The target was L-rhamnose mutarotase from Treponema maltophilum: MEKAFKMKLKPGCKAEYKKRHDAIWPELKKAISESGVYDYSIYLDEETLTLFAVQKVKPGSNPDKQKDMEIVRKWWDMMADIMDVNPDNSPVCTDLPCMFHMD

The starting binder was a nanobody, numbered sequentially rather than by an antibody scheme: QVQLVESGGGLAQAGGSLRLSCAASGRTSSLASTAWFRQPPGKEREFVAAGLFKNGITYYADSVKGRFTISRDNAKNTVYLQMNSLKPEDTAVYYCAAAEIYALSTEEYYDYWGQGTQVTVSS

Backbone model:
Amino acid sequence: MEKAFKMKLKPGCKAEYKKRHDAIWPELKKAISESGVYDYSIYLDEETLTLFAVQKVKPGSNPDKQKDMEIVRKWWDMMADIMDVNPDNSPVCTDLPCMFHMD
Amino acid sequence: QVQLVESGGGLAQAGGSLRLSCAASGRTSSLASTAWFRQPPGKEREFVAAGLFKNGITYYADSVKGRFTISRDNAKNTVYLQMNSLKPEDTAVYYCAAAEIYALSTEEYYDYWGQGTQVTVSS
Repeated sequence: MEKAFKMKLKPGCKAEYKKRHDAIWPELKKAISESGVYDYSIYLDEETLTLFAVQKVKPGSNPDKQKDMEIVRKWWDMMADIMDVNPDNSPVCTDLPCMFHMD
Repeated sequence: QVQLVESGGGLAQAGGSLRLSCAASGRTSSLASTAWFRQPPGKEREFVAAGLFKNGITYYADSVKGRFTISRDNAKNTVYLQMNSLKPEDTAVYYCAAAEIYALSTEEYYDYWGQGTQVTVSS
């Protein structure tokens, strides 16, 4: 199942956002994969600073359980200075409906 | 350039405690991560603990959780490893490492390394 959502980057933080993800923690990568997420890409619209995430989710999995994982919360705390976050430092996310899919 | 110097190693008995220090000098303001690694006799170097102190984040290898604590004294540019409830298996050369990126347990992400300090725990 494909999922898409958007987040917001703070001004001037494009290079730092990329740098932190290029050095992603292996523990975080493992946690994301174990939650059923794969084929995960994040794109940036530089004009609006909107981050567009697209990922696939294995049947029967629940990626929302990531919020209960300690390594995920540590990653959120580390990333909070360069993006829009909720009071618990989770990213402000808006789900995006799929409007078209073609095999 | 960053230089790291470890101190505080030595001989301890099982159940005892030691505190290691890692003094950093040079362009330390660029550092985002500090960690301790150790190399037991005849084994590969392994991760012990990491600190992202600007973010209040610490992370530990399972073998040391609850026994070891990593901390920092910002005024002295010094990171500590408090080692309690020491076991003979903790015998190793302990290395301080630092990175300009937000690294945890990934040894290859650390660019600056100390020379190591020997810790020996007798039974």

All structures and binding outcomes here were computed, and none was measured.

Grafting p.Leu104Ala/p.Tyr109Phe onto the starting design greatly loosened its predicted grip. Both positions lay in CDR3, the binder's third recognition loop, where Leu104 had rested against target Trp25 and Tyr109 against target Ala23. Alanine removed most of a nonpolar side chain and phenylalanine removed a hydroxyl. The variant could not be placed reliably on the target, and neither swap could be blamed alone.

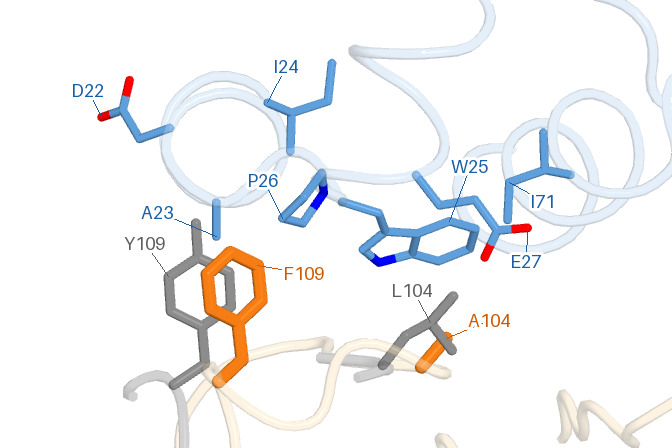
The p.Leu104Ala/p.Tyr109Phe swaps near target Ala23 and Trp25, with old side chains gray, new ones orange and target residues blue. The close-ups each come from a single predicted structure, whose polar contacts are dashed; the text follows the consensus of the predictions, so the two can differ.

The p.Ile57Val/p.Tyr59Phe/p.Leu104Phe/p.Tyr109Trp variant showed much poorer predicted binding. In CDR2, Ile57 had lain against target Lys74, Asp77 and Met78, and Tyr59 against target Glu27 and Ile71. Both were trimmed while the CDR3 side chains grew, and no convincing complex emerged. Even chemically mild swaps could evidently spoil the fit when combined.

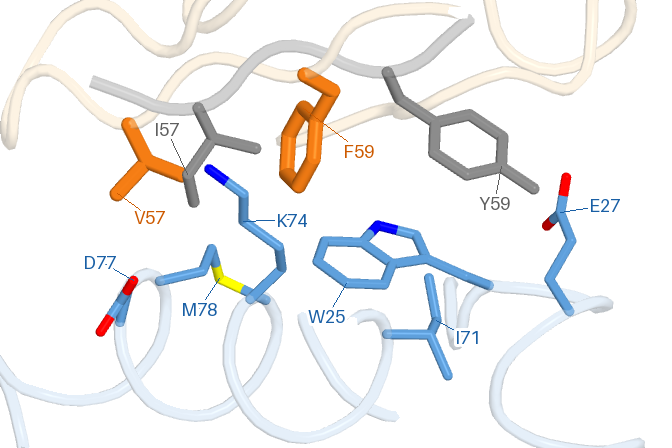
The p.Ile57Val/p.Tyr59Phe swaps beside target Glu27, Ile71, Lys74 and Met78.

As for p.Leu52Phe, the binder ended up binding worse in the prediction. The new CDR2 ring kept leucine's contact with target Trp25 and also reached Met78. Binder Asn55 lost its own contact with that methionine, while binder Lys54 gained a salt bridge to target Asp81. These contacts did not readily explain the decline.

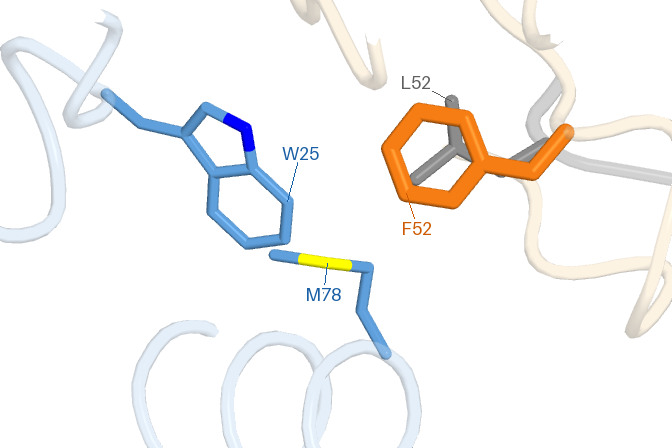
The p.Leu52Phe swap with target Trp25 and Met78.

Relative to the working design, still the starting sequence, p.Asn55Val/p.Leu104Asp/p.Ser105Glu/p.Tyr109Leu was predicted to strongly disfavor complex formation. No dependable arrangement was found. Binder Ser105 had hydrogen-bonded to target Glu27, which a glutamate might repel, and binder Asp104 put a charge where leucine had covered target Trp25. The other swaps also altered residues touching the target, so the cause stayed open.

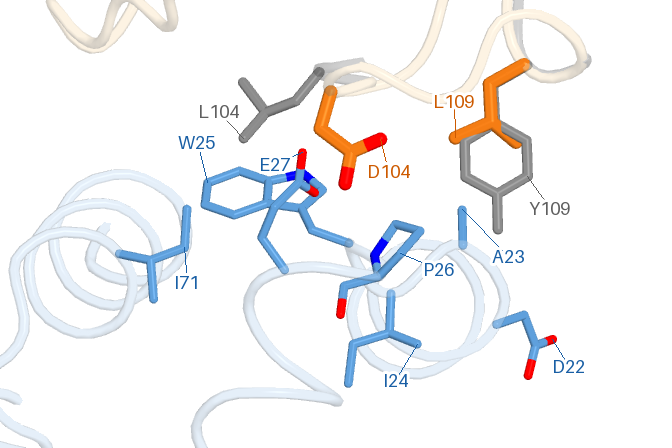
The p.Leu104Asp/p.Tyr109Leu swaps laid onto the earlier pose, near target Ala23, Trp25 and Glu27.

With p.Leu31Ile/p.Thr106Gly in place, the modelled binder engaged the target far worse. Binder position 31, in CDR1, made no lasting contact before or after, and position 106, in CDR3, only grazed target Pro26 either way. The contacts offered no explanation, although glycine might have made the loop too flexible.

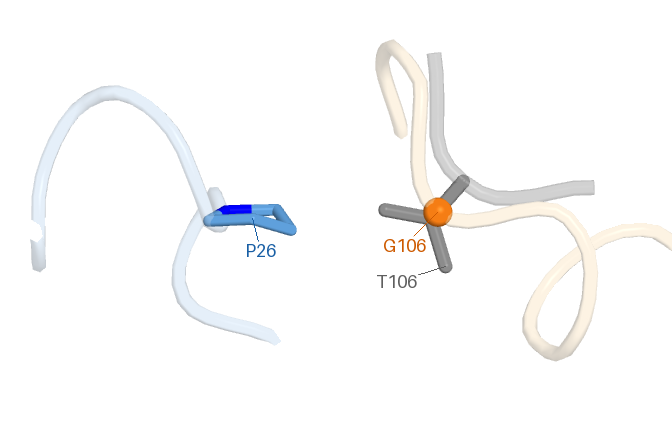
The p.Thr106Gly swap beside target Pro26.

When the binder took on p.Ala32Lys/p.Leu52Tyr/p.Ile57Ala/p.Glu100Gly, the result was a large predicted loss of binding. Binder Ala32 had no stable contact and Glu100 only brushed target Lys19, but Leu52 and Ile57 had sat directly against the target. Alanine at 57 may have left a gap over target Met78, though there was no trustworthy complex to confirm it.

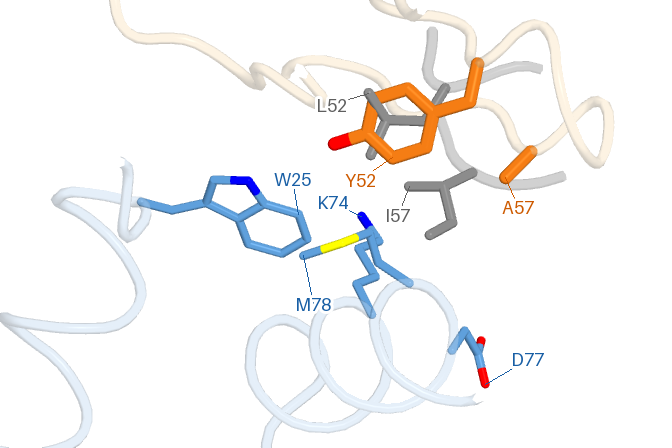
The p.Leu52Tyr/p.Ile57Ala swaps with target Trp25, Lys74, Asp77 and Met78.

Grafting p.Glu107Ala onto the working design left its predicted grip about the same. Neither side chain at this CDR3 position held on to the target, which probably explained the tolerance. Elsewhere, binder Leu52 and Lys54 gained contact with target Met78 as Asn55 lost it, and Lys54 approached the similarly charged target Arg20. The swap was not kept.

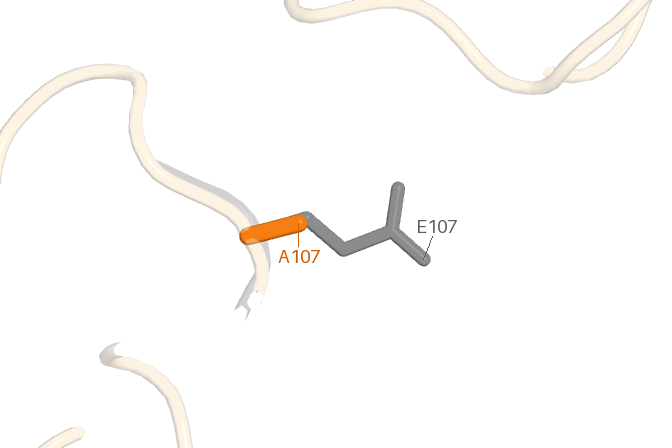
The p.Glu107Ala swap, with no target residue near enough to be drawn.

The p.Asn55Ile/p.Leu104Trp variant showed far poorer computed binding. Binder Asn55 had touched target Met78 and Leu104 had touched target Trp25, but their replacements yielded no reliable complex. Tryptophan may have been too bulky for leucine's space, although the branched isoleucine could also have disturbed CDR2.

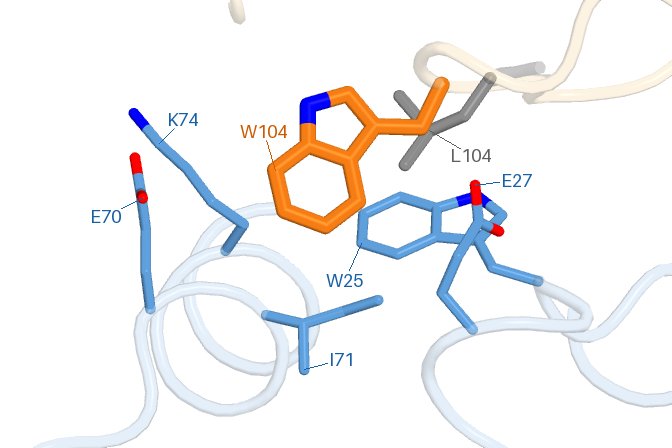
The p.Leu104Trp swap among target Trp25, Glu27, Ile71 and Lys74.

As for p.Tyr109Arg, the binder was predicted to bind better. Arginine preserved tyrosine's packing against target Ala23 and added hydrogen bonds to the backbone of target Ala23 and Ile24. Its long stem can pack while its tip donates hydrogen bonds to carbonyl oxygens, which plausibly suited this spot where a helix gave way to a loop. Binder Lys54 also formed a salt bridge with target Asp81, despite nearing target Arg20, and binder Asn55 traded packing against target Met78 for a hydrogen bond to the Asp77 backbone. This variant became the working design.

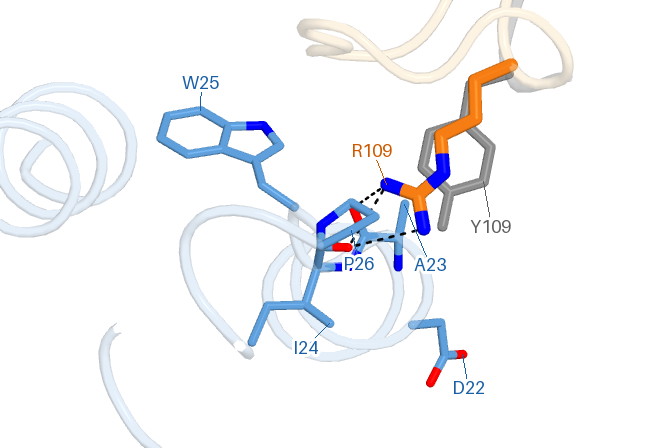
The p.Tyr109Arg swap beside target Ala23, Ile24 and Trp25.

Relative to the new working design, p.Asn55His/p.Tyr102Val seemed in the prediction to strongly disfavor complex formation. In CDR3, Tyr102 had leaned on target Met78 while its backbone hydrogen-bonded to target Trp25. The variant could not be positioned with confidence. Valine probably lacked the ring's reach, but the swap at 55 also put the bond to target Asp77 at risk.

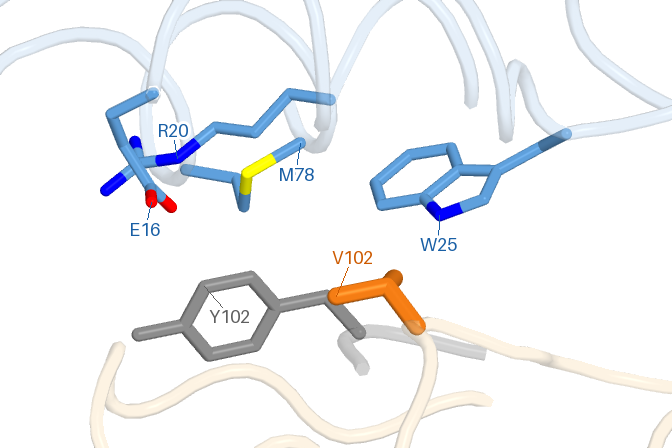
The p.Tyr102Val swap with target Arg20, Trp25 and Met78.

With p.Leu52Ile/p.Lys54Thr/p.Thr58Ile/p.Leu104Trp in place, predicted engagement was far worse, and no credible complex appeared. The swaps reshaped the binder leucines touching target Trp25 and removed the charge paired with target Asp81. Binder Thr58 had bonded to target Lys74 through its backbone, so the effect of changing its side chain was harder to judge.

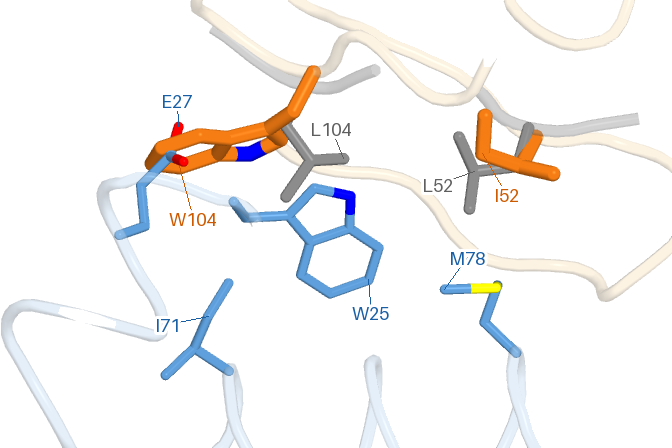
The p.Leu52Ile/p.Leu104Trp swaps laid onto the earlier pose, near target Trp25, Ile71 and Met78.

Taking on p.Asn55Ile/p.Tyr102Asp/p.Leu104Ser/p.Thr106Gln brought the binder a large loss of computed binding. Small polar side chains replaced binder Tyr102 and Leu104, which had covered target Met78 and Trp25. Losing that nonpolar surface was a likely contributor, but the swaps came together and the binder's placement was uncertain.

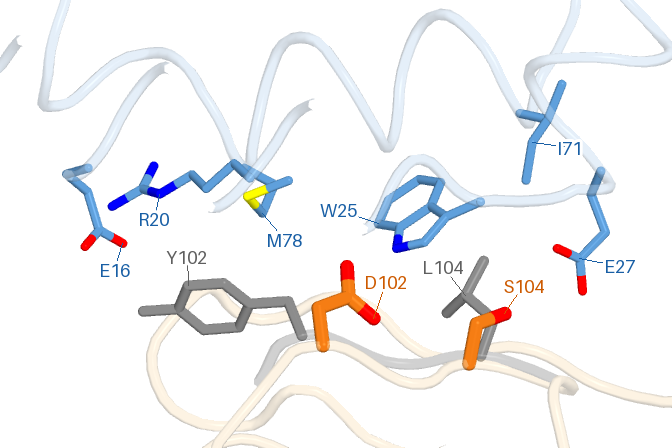
The p.Tyr102Asp/p.Leu104Ser swaps laid onto the earlier pose, near target Arg20, Trp25 and Met78.

Grafting p.Leu104Asn/p.Arg109Tyr onto the working design sharply loosened its predicted grip. Restoring tyrosine gave up the arginine that bonded to the target backbone. It also made this variant the starting sequence with only Asn104 changed, and unlike that sequence it had no well-defined complex. Since asparagine is close to leucine in size, target Trp25 seemed to need a nonpolar partner here.

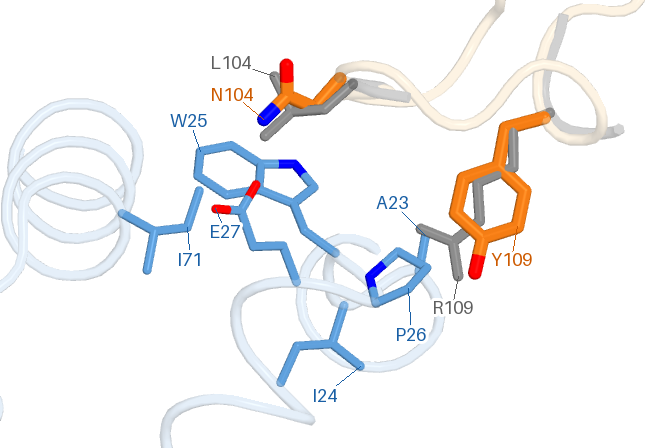
The p.Leu104Asn/p.Arg109Tyr swaps with target Ala23, Ile24, Trp25 and Glu27.

The p.Glu100Lys variant showed much poorer predicted binding. This CDR3 glutamate had only skimmed target Lys19, yet reversing its charge left no dependable complex. So light a contact did not account for so large a loss, and the effect may have depended on the surrounding binder loops.

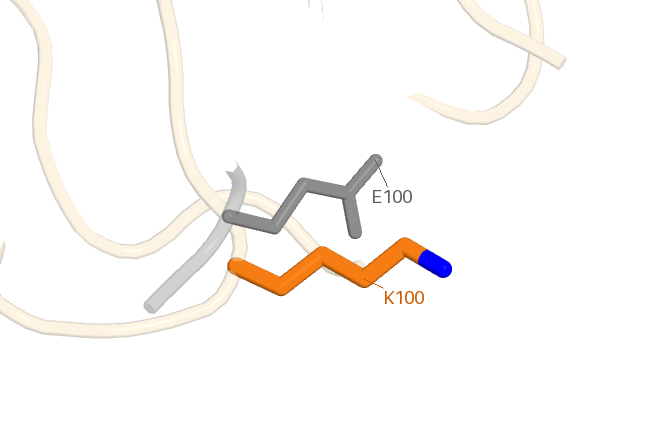
The p.Glu100Lys swap, with no target residue close enough to appear.

As for p.Ala32Pro/p.Leu52Phe/p.Tyr59His/p.Glu100Lys, the binder ended up with better predicted binding. Binder His59 hydrogen-bonded to target Lys74 in place of tyrosine's packing, Phe52 stayed against target Trp25, and Ile101 gained contact with target Lys19, which Lys100 only brushed. Binder Lys54 left both target Arg20 and Asp81, and Asn55 lost its bond to target Asp77.

The swaps at 52 and 100 had each done harm alone, so context evidently mattered. Pro32 in CDR1 made no lasting target contact but might have stiffened the loops, although no variant isolated it. All four swaps entered the working design.

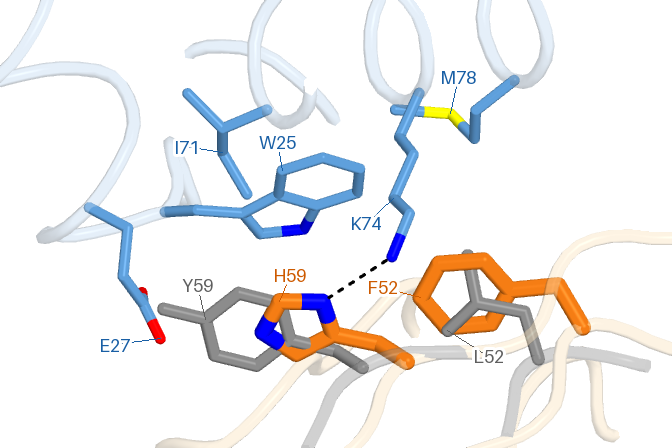
The p.Leu52Phe/p.Tyr59His swaps with target Trp25, Ile71, Lys74 and Met78.

Relative to this working design, p.His59Tyr/p.Arg109Glu was predicted to disfavor complex formation. Binder Tyr59 exchanged the bond to target Lys74 for packing against Glu70 and Ile71. Binder Glu109 scarcely reached target Ala23 and lost the hydrogen bonds to the target backbone. A charged glutamate cannot donate to carbonyl oxygens, making it the likelier cause.

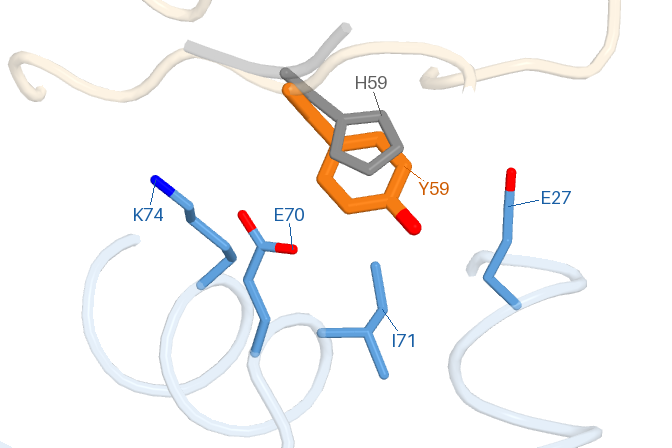
The p.His59Tyr swap near target Glu70, Ile71 and Lys74.

With p.Phe52Leu/p.Asn55Gln/p.Tyr102Asp/p.Arg109Phe in place, modelled engagement was far worse, and the binder shifted on the target. Binder Asp102 touched target Trp25 but lacked tyrosine's contacts with Arg20 and Met78. Binder Phe109 lay against target Pro26 and Glu27 without arginine's hydrogen bonds, and Ser105 lost its bond to that glutamate. New contacts, including a hydrogen bond from binder Gln55 to target Trp25, apparently did not compensate.

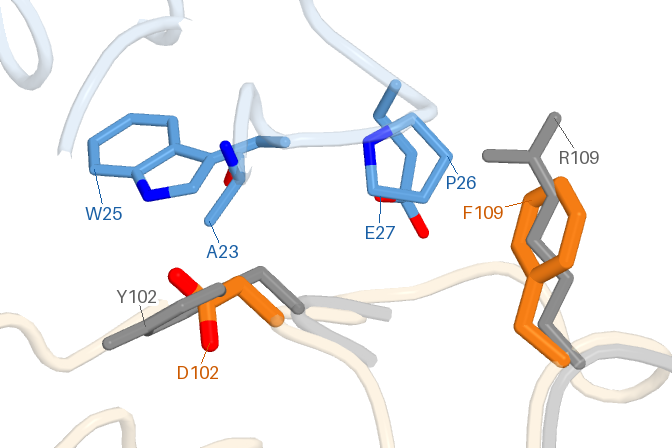
The p.Tyr102Asp/p.Arg109Phe swaps near target Trp25, Pro26 and Glu27, with the old binder laid onto the new pose.

When the binder took on p.Ile57Leu/p.Lys100Arg/p.Tyr102His/p.Leu104Phe, the result was a predicted loss of binding. Binder His102 kept tyrosine's contacts, Phe104 reached beyond target Trp25 to Ile71 and Lys74, and the Arg100 backbone bonded to target Lys19. However, binder Leu57 no longer touched target Lys74, His59 lost its hydrogen bond to that lysine, and Arg109 stopped packing against target Ala23. The added contacts may have come at the expense of a better fit.

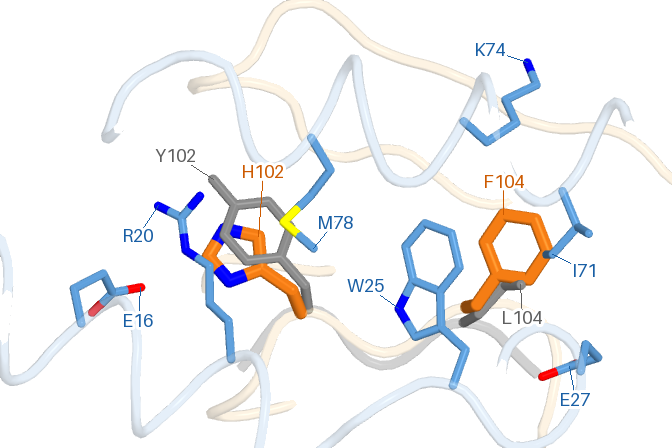
The p.Tyr102His/p.Leu104Phe swaps among target Arg20, Trp25, Ile71, Lys74 and Met78.

Grafting p.Ile57Val/p.His59Tyr onto the working design improved its predicted grip. The smaller binder Val57 still met target Lys74, Asp77 and Met78, while Tyr59 gave up histidine's hydrogen bond to settle against target Glu70 and Ile71. Binder Asn55 now packed against target Met78 and bonded to its backbone, though Ile101 left target Lys19. Valine may have let CDR2 sit more snugly, but each swap had also appeared in a losing combination, and neither earned sole credit. Both were kept.

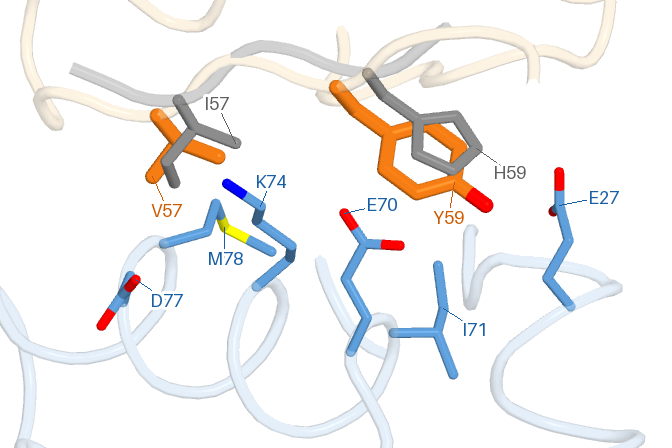
The p.Ile57Val/p.His59Tyr swaps with target Glu70, Ile71, Lys74, Asp77 and Met78.

That variant was the best overall, with a confidently modelled interface and far better predicted binding than the start. It carried p.Ala32Pro/p.Leu52Phe/p.Ile57Val/p.Glu100Lys/p.Tyr109Arg, and its sequence was: QVQLVESGGGLAQAGGSLRLSCAASGRTSSLPSTAWFRQPPGKEREFVAAGFFKNGVTYYADSVKGRFTISRDNAKNTVYLQMNSLKPEDTAVYYCAAAKIYALSTEERYDYWGQGTQVTVSS

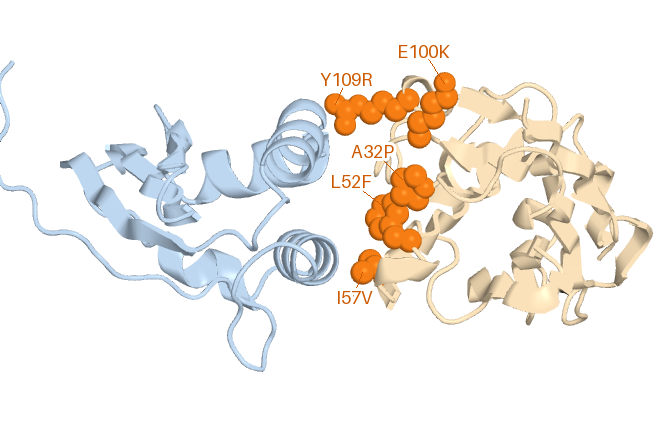
The whole final complex, with the target pale blue, the binder pale orange and side chains differing from the start as orange spheres.

The predictions favored nonpolar cover for target Trp25, supplied by binder Leu104 and, depending on context, leucine or phenylalanine at 52. They favored a ring at binder 102 against target Arg20 and Met78, a compact branched side chain at 57 against the target helix bearing Lys74 and Met78, and finally tyrosine at 59 against target Glu70 and Ile71. Among polar contacts, the clearest gain was binder Arg109 bonding to the backbone of target Ala23 and Ile24. The best design also had hydrogen bonds from binder Asn55, the Thr58 backbone and Ser105 to target Met78, Lys74 and Glu27 respectively, and a salt bridge from framework Lys65 to target Glu70.

The predictions disfavored every variant that replaced binder Leu104, Tyr102, Asn55 or Arg109, although those swaps always came with others. Small polar or acidic side chains at 102 and 104, and tryptophan at 104, looked especially worth avoiding. Extra contacts alone did not ensure better predicted binding, and swaps at binder 52 and 100 had to be judged together with the rest of the sequence.